# Swapping side chains on a minibinder for a fish phosphohistidine phosphatase

We began with a 75-residue helical minibinder resting its second and third helices against the 14 kDa phosphohistidine phosphatase of a ray-finned fish.

Target: MCTQTKAAALMANIPQADIDPSGVFKYVLIRVHSREEGDDSEVDIVRGYGWAEYHADIYEKVAEQLERDGHLDCQCIGGGRIKHDPQAKKIHVYGYSMGFGRANHAVTTEKLKVRYPDYEVTWDNEGY

Starting design: GELSDEEITEEFLRYLRQFLEYALEGRKEEAIELAEQIMEYFDRPLRGERRRRFYRLFRDELDFMERALDYIEEQ

Here is the predicted structure of the unmutated complex.
């Protein structure tokens, strides 16, 4: 018998980092909250994709998917860009979103290090 | 002090007009520097609910600036 809330179970299955396999693309840092009473669960997740024209495109698509069941609530807590060089095994996190502000790139970097443990993952607060 | 909503709106529109002028004149470095100044000027006072309200109010303008910056960076 599971005593875990539905929100907590859903959060456990959300990849904390999902980004395109190569290139330079926009990313957002999304804070996912439980909507369930008495459940203060939350997780921050990284999403970055080259198909996105705006940072909002990424956020809205991801938030729609996660909020669909009514158990989770999302907030964009900033954005930037990621350069993902799989040949060199390097990822660089930088820049900002005009609309959402600069994400905490240190948080993003730590999540990417977990996802890509053999990579050199770096960040700075420069550029766009 | 904290800026009023009117003051924030006037400042943003002033920056937006200047940004557009630099971008249209091909003054890439100046447009990028101004966008960074906009980020610094508004990021601190507009965090939280106030930033969400500002973004909802000026969504189209902010998306336009983001697209213009993409174009400039590609040059």

The binder's Ile38, Leu62 and Met65 gathered around target Met98, while its Met39, Arg51 and Tyr55 lay along the same loop, which spans Tyr96 to Arg102. Farther down helix 3, binder Glu66 and Asp70 formed salt bridges with target Lys26, and Asp70 also reached target Arg81.

All structures and effects on binding here came from prediction, and none was measured. Each trial altered the best design so far, the incumbent.

## Trial 1: Arg52 to Tyr

Swapping Arg52 for Tyr on helix 3 was predicted to strengthen binding. The arginine had only grazed target Gln75, whereas the tyrosine lay against it and hydrogen-bonded to the backbone of Cys76. A ring tipped with a hydroxyl offers both surface and a polar partner, which may explain the gain. We kept it.

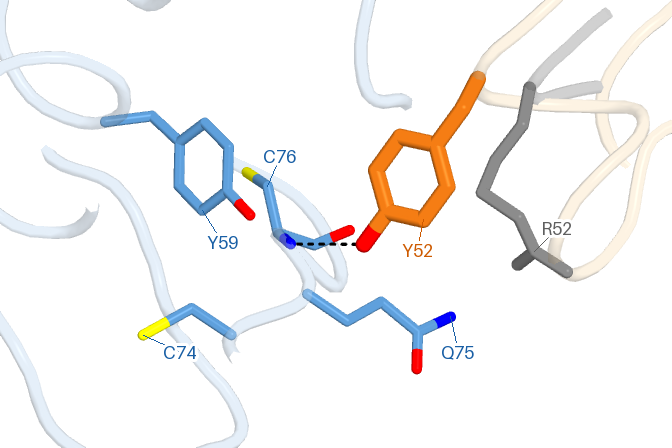
Arg52 to Tyr near target Tyr59, Gln75 and Cys76, with the old side chain gray, the new one orange and the target blue. Each close-up shows one of several predicted models, with close polar atoms joined by dashes; the text follows the consensus of the predictions, so the two can differ.

## Trial 2: Asp63 to Glu

Lengthening Asp63 to Glu, also on helix 3, gave a better predicted binder and was carried forward. Both acids rested on target Tyr54. Nearby, binder Glu66 shifted from target Ser97 and Met98 toward Lys26 and Tyr54. The extra methylene may have eased the fit, though its own contacts showed no clear reason.

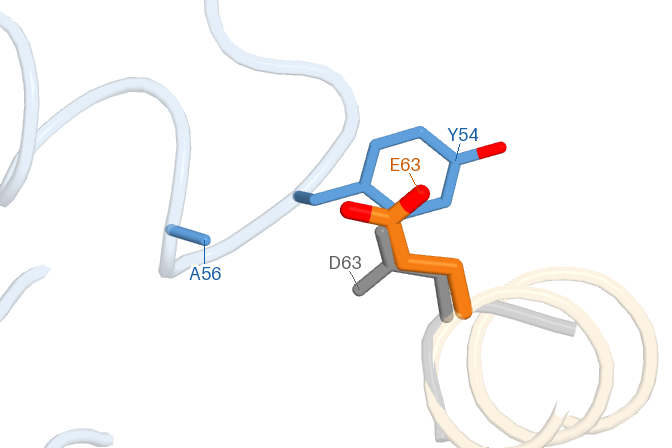
Asp63 to Glu beside target Tyr54 and Ala56.

## Trial 3: Tyr55 to Pro, Asp70 to Glu

Together, Tyr55 to Pro and Asp70 to Glu were computed to be strongly unfavorable, so the incumbent stayed. Glu70 kept both salt bridges and added contact with target Tyr128. Pro55, however, lost the tyrosine's contact with target Ala56 and scarcely reached Gly99, while binder Tyr52 let go of Gln75 and Cys76. Proline disrupts helices, making it the likelier culprit, though it was not tested alone.

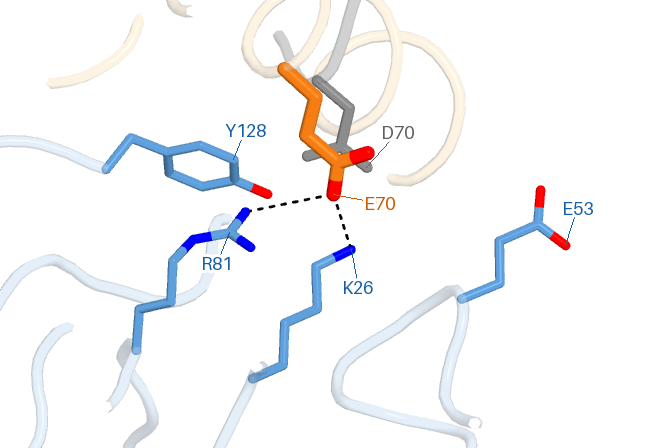
Asp70 to Glu among target Lys26, Arg81 and Tyr128.

## Trial 4: Glu63 to Trp, Met65 to Phe, Leu69 to Trp

Putting Trp at 63, Phe at 65 and Trp at 69 made a far poorer predicted binder, which we dropped. The original side chains had touched target Tyr54, Met98 and Tyr128, respectively, but the variant could not be placed reliably. Perhaps three bulky rings overcrowded this face of helix 3.

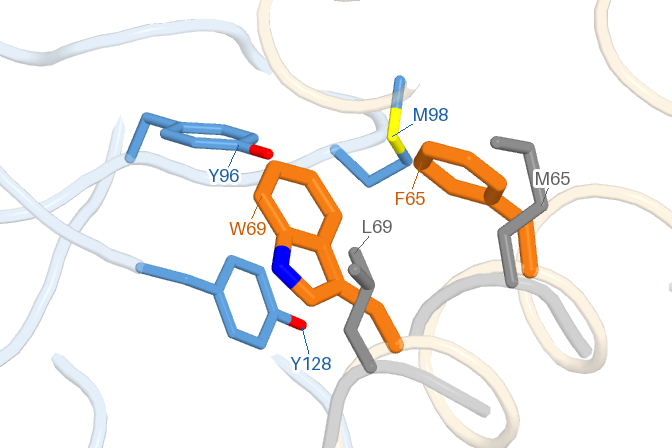
Leu69 to Trp and Met65 to Phe, overlaid on the earlier pose near target Tyr96, Met98 and Tyr128.

## Trial 5: Arg51 to Trp, Tyr55 to Val, Asp70 to Glu

Arg51 to Trp, Tyr55 to Val and Asp70 to Glu were jointly predicted to weaken binding greatly and were discarded. No trustworthy pose emerged. In the incumbent, Arg51 had hydrogen-bonded to the backbone of target Gly99 and leaned on Phe100, with Tyr55 covering Ala56 and Gly99. Both large setbacks involving position 55 also contained Glu70, so we could not separate their effects.

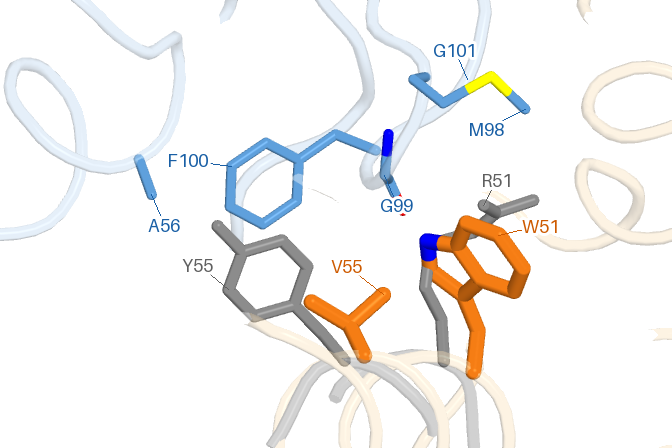
Tyr55 to Val and Arg51 to Trp, overlaid on the earlier pose near target Ala56, Gly99 and Phe100.

## Trial 6: Glu2 to Lys, Arg53 to Gln

Glu2 to Lys near the N-terminus, paired with Arg53 to Gln on helix 3, was computed to be favorable, and both swaps stayed. Neither position held a lasting target contact before or after. Binder Tyr52 did move, leaving target Gln75 and Cys76 to lie on Tyr59 and hydrogen-bond with Glu60. Any benefit was presumably indirect.

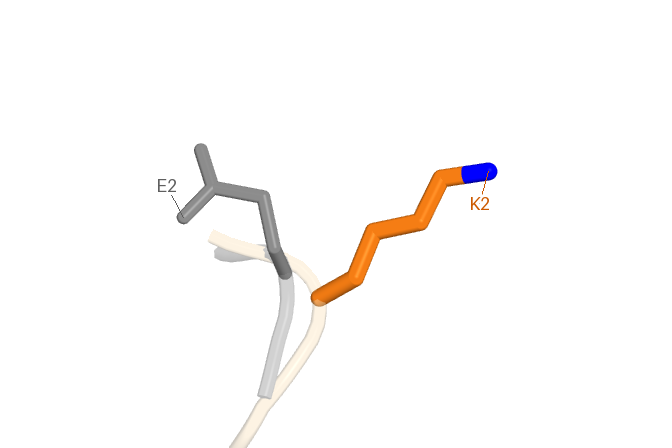
Glu2 to Lys, with no target residue close enough to draw.

## Trial 7: Asp43 to Thr, Arg47 to Ser, Leu62 to Ile

A better predicted binder, and a new incumbent, came from Asp43 to Thr, Arg47 to Ser and Leu62 to Ile. On helix 2, Asp43 had only brushed target Gly101, but threonine settled against both Phe100 and Gly101. Ile62 added target Met98 to the leucine's contact with Gly99, while loop position 47 stayed clear. Compact, uncharged side chains plausibly suited this largely nonpolar target loop, although no single swap could claim the credit.

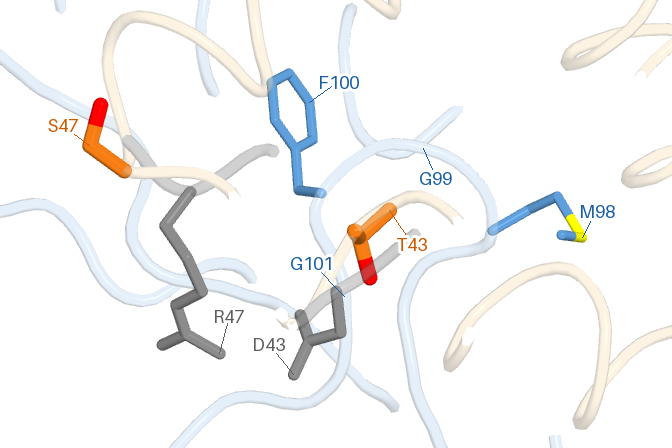
Asp43 to Thr and Arg47 to Ser, shown with target Met98 through Gly101.

## Trial 8: Arg17 to Glu

Reversing a charge on helix 1, Arg17 to Glu, left predicted binding about the same. Neither side chain engaged the target, and we retained the arginine.

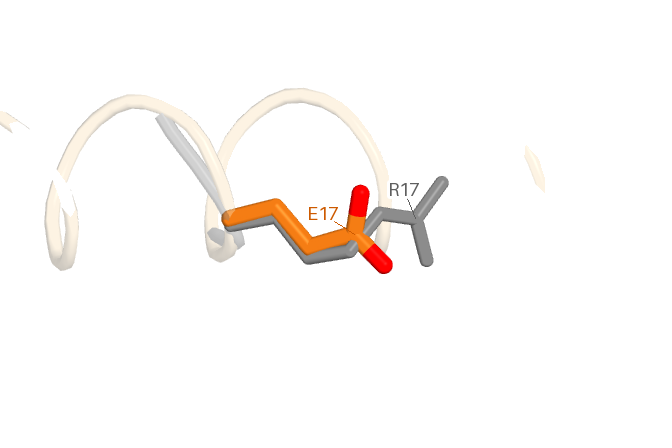
Arg17 to Glu, with no target residue in drawing range.

## Trial 9: Glu40 to Leu, Arg51 to Leu, Glu63 to Gln

The combination of Glu40 to Leu, Arg51 to Leu and Glu63 to Gln was computed to be highly unfavorable and was set aside. Its position on the target was uncertain. The swaps removed the side chains behind Glu40's salt bridge with target Arg102 and Arg51's hydrogen bond to the Phe100 backbone. Neutralizing Glu63 might have relieved repulsion from target Asp57, but any such benefit was outweighed.

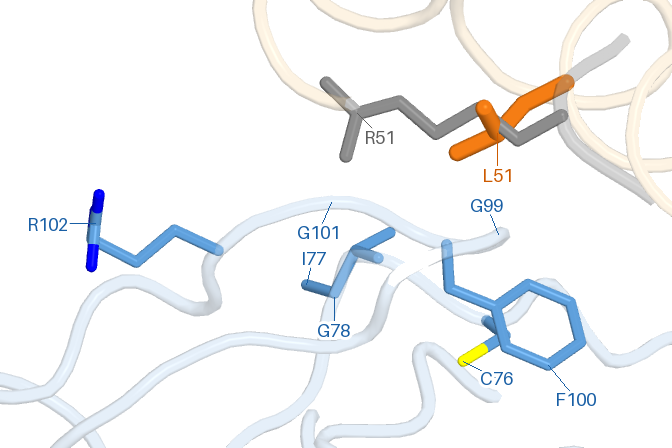
Arg51 to Leu, overlaid on the earlier pose near target Ile77, Gly78 and Phe100.

## Trial 10: Tyr52 to Gln, Glu66 to Ser, Leu69 to Tyr

Predicted binding weakened sharply with Tyr52 to Gln, Glu66 to Ser and Leu69 to Tyr, and the incumbent stood. No dependable pose was found. Tyr52 had touched target Tyr59, Glu60 and Phe100, and Leu69 had rested on Tyr128. Glu66 had paired with target Lys26 and hydrogen-bonded to His55 and Tyr128, a network that short, neutral serine probably could not sustain. Still, any of the three swaps could have contributed.

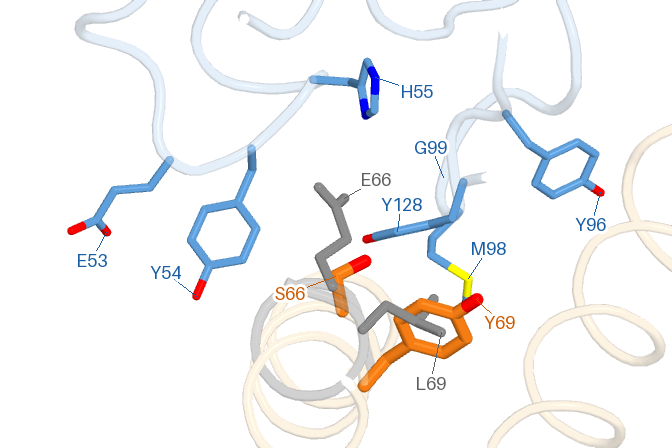
Glu66 to Ser and Leu69 to Tyr near target Tyr54, His55, Met98 and Tyr128.

## Trial 11: Lys28 to Asp, Ala31 to Val

On helix 2, Lys28 to Asp with Ala31 to Val was predicted to strengthen binding, and we adopted both. Neither site made steady target contact in either form. Elsewhere, binder Glu66 regained packing against target Lys26, and Leu69 reached Met98 as Met39 left it. These small shifts did not clearly explain the gain.

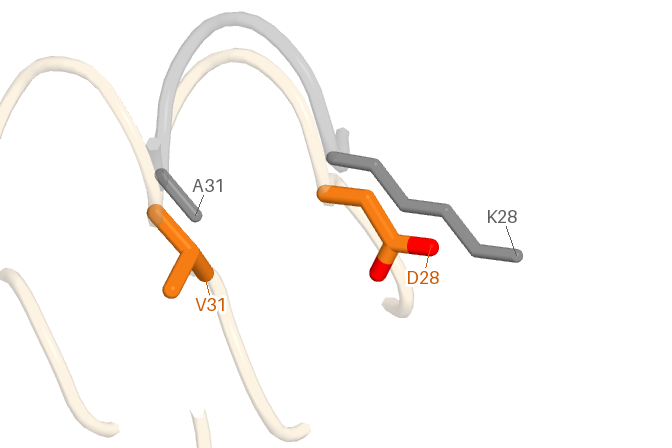
Lys28 to Asp and Ala31 to Val, with no target residue near enough to show.

## Trial 12: Met39 to Tyr, Glu66 to Asp

With Met39 changed to Tyr and Glu66 to Asp, we got a much poorer predicted binder and kept neither swap. Tyr39 touched target Tyr96 and Gly101, as methionine had. Asp66 preserved the Lys26 salt bridge but traded its hydrogen bonds to target His55 for one to Tyr128. Binder Ile38 and Leu69 also slipped off target Met98, and Glu36 lost its backbone hydrogen bond with Tyr96. The shorter acid, the bulkier ring or both may have unseated the helices.

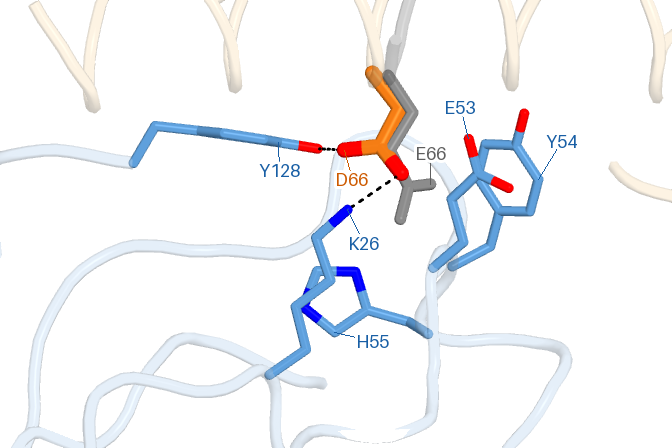
Glu66 to Asp among target Lys26, Tyr54, His55 and Tyr128.

## Trial 13: Tyr22 to Leu, Arg51 to Leu, Arg56 to Leu

Leucines replacing Tyr22, Arg51 and Arg56 were computed to be roughly neutral and were not adopted. Position 22, on helix 1, stayed away from the target, and Leu56 merely skimmed target Glu60. Leu51 gave up the backbone hydrogen bond but still lay on target Phe100. That bond therefore looked dispensable, suggesting that the loss in trial 9 involved the swaps at 40 or 63.

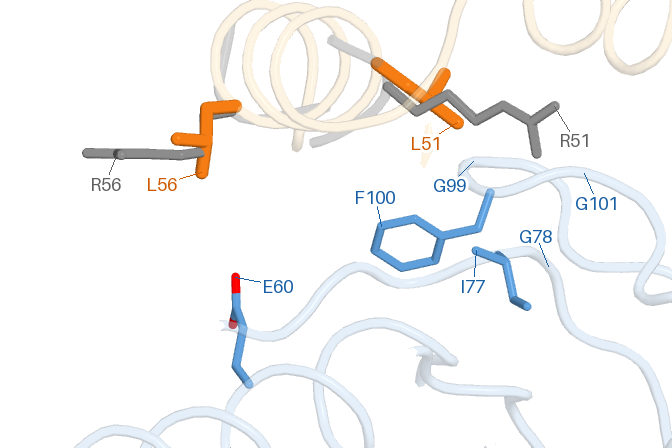
Arg51 to Leu and Arg56 to Leu near target Glu60, Ile77 and Phe100.

## Trial 14: Arg51 to Phe, Asp70 to Arg

Arg51 to Phe alongside Asp70 to Arg was predicted to weaken binding severely, so neither was kept. The variant had no convincing pose. Asp70 had bridged target Lys26 and Arg81, and an arginine there would likely repel both. A rigid ring at 51, beside target Phe100, may have added to the cost.

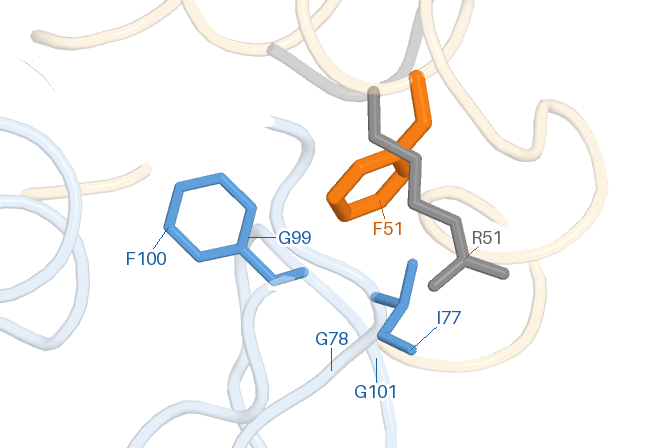
Arg51 to Phe, overlaid on the earlier pose near target Ile77, Gly78 and Phe100.

## Trial 15: Gly1 to Ser, Glu73 to Ala

Gly1 to Ser and Glu73 to Ala made little difference to predicted binding, and the incumbent remained. Position 1 was clear of the target. Glu73, late in helix 3, had only fleeting contact with target Arg81, Tyr94 and Tyr128, so alanine apparently had little to lose.

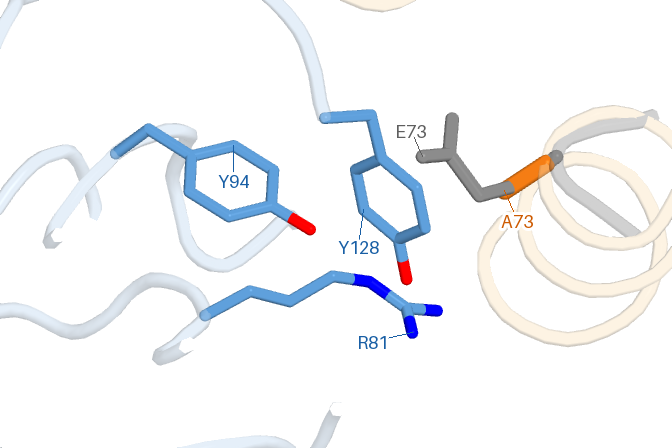
Glu73 to Ala near target Arg81, Tyr94 and Tyr128.

## Trial 16: Thr9 to Ser

Trimming Thr9 to Ser on helix 1 gave an essentially equivalent predicted binder. Neither residue had a steady target partner, and threonine stayed.

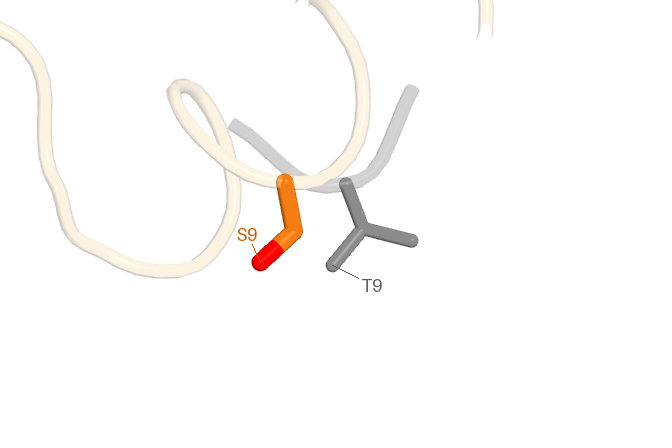
Thr9 to Ser, with no target residue nearby to draw.

## The resulting design

The best design was the incumbent from trial 11, a far better predicted binder than the start, with a confidently modelled interface. It carried Lys2, Asp28, Val31, Thr43, Ser47, Tyr52, Gln53, Ile62 and Glu63.

Final design: GKLSDEEITEEFLRYLRQFLEYALEGRDEEVIELAEQIMEYFTRPLSGERRYQFYRLFRDEIEFMERALDYIEEQ

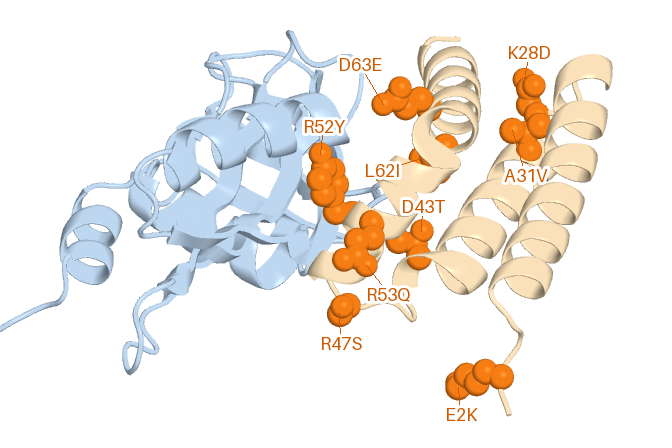
The final complex, with the target pale blue, the binder pale orange and side chains that differ from the start as orange spheres.

## What this target wanted

The predictions favored medium-sized hydrophobic side chains around target Met98, supplied by binder Ile38, Ile62, Met65 and Leu69. Along the same loop, binder Met39 covered Tyr96 and Gly101, and a small, neutral Thr43 hydrogen-bonded to the Met98 backbone. Position 51 lay on target Phe100 as either arginine or leucine. Binder tyrosines at 52 and 55 covered the target helix bearing Ala56, Tyr59 and Glu60, with binder Arg59 pairing with Glu60.

Acids carried much of the polar interface in the favored models: binder Glu66 at target Lys26 and His55, Asp70 at Lys26 and Arg81, and Glu36 and Glu40 at Arg102. Against target Tyr54, glutamate at 63 was preferred to aspartate.

The predictions disfavored combinations that removed or reversed those charges, shortened Glu66, replaced Tyr55 while lengthening Asp70, or put new aromatic rings at 39, 51, 63, 65 or 69. Each of those warnings came from swaps made together, so they remained tentative for any single position.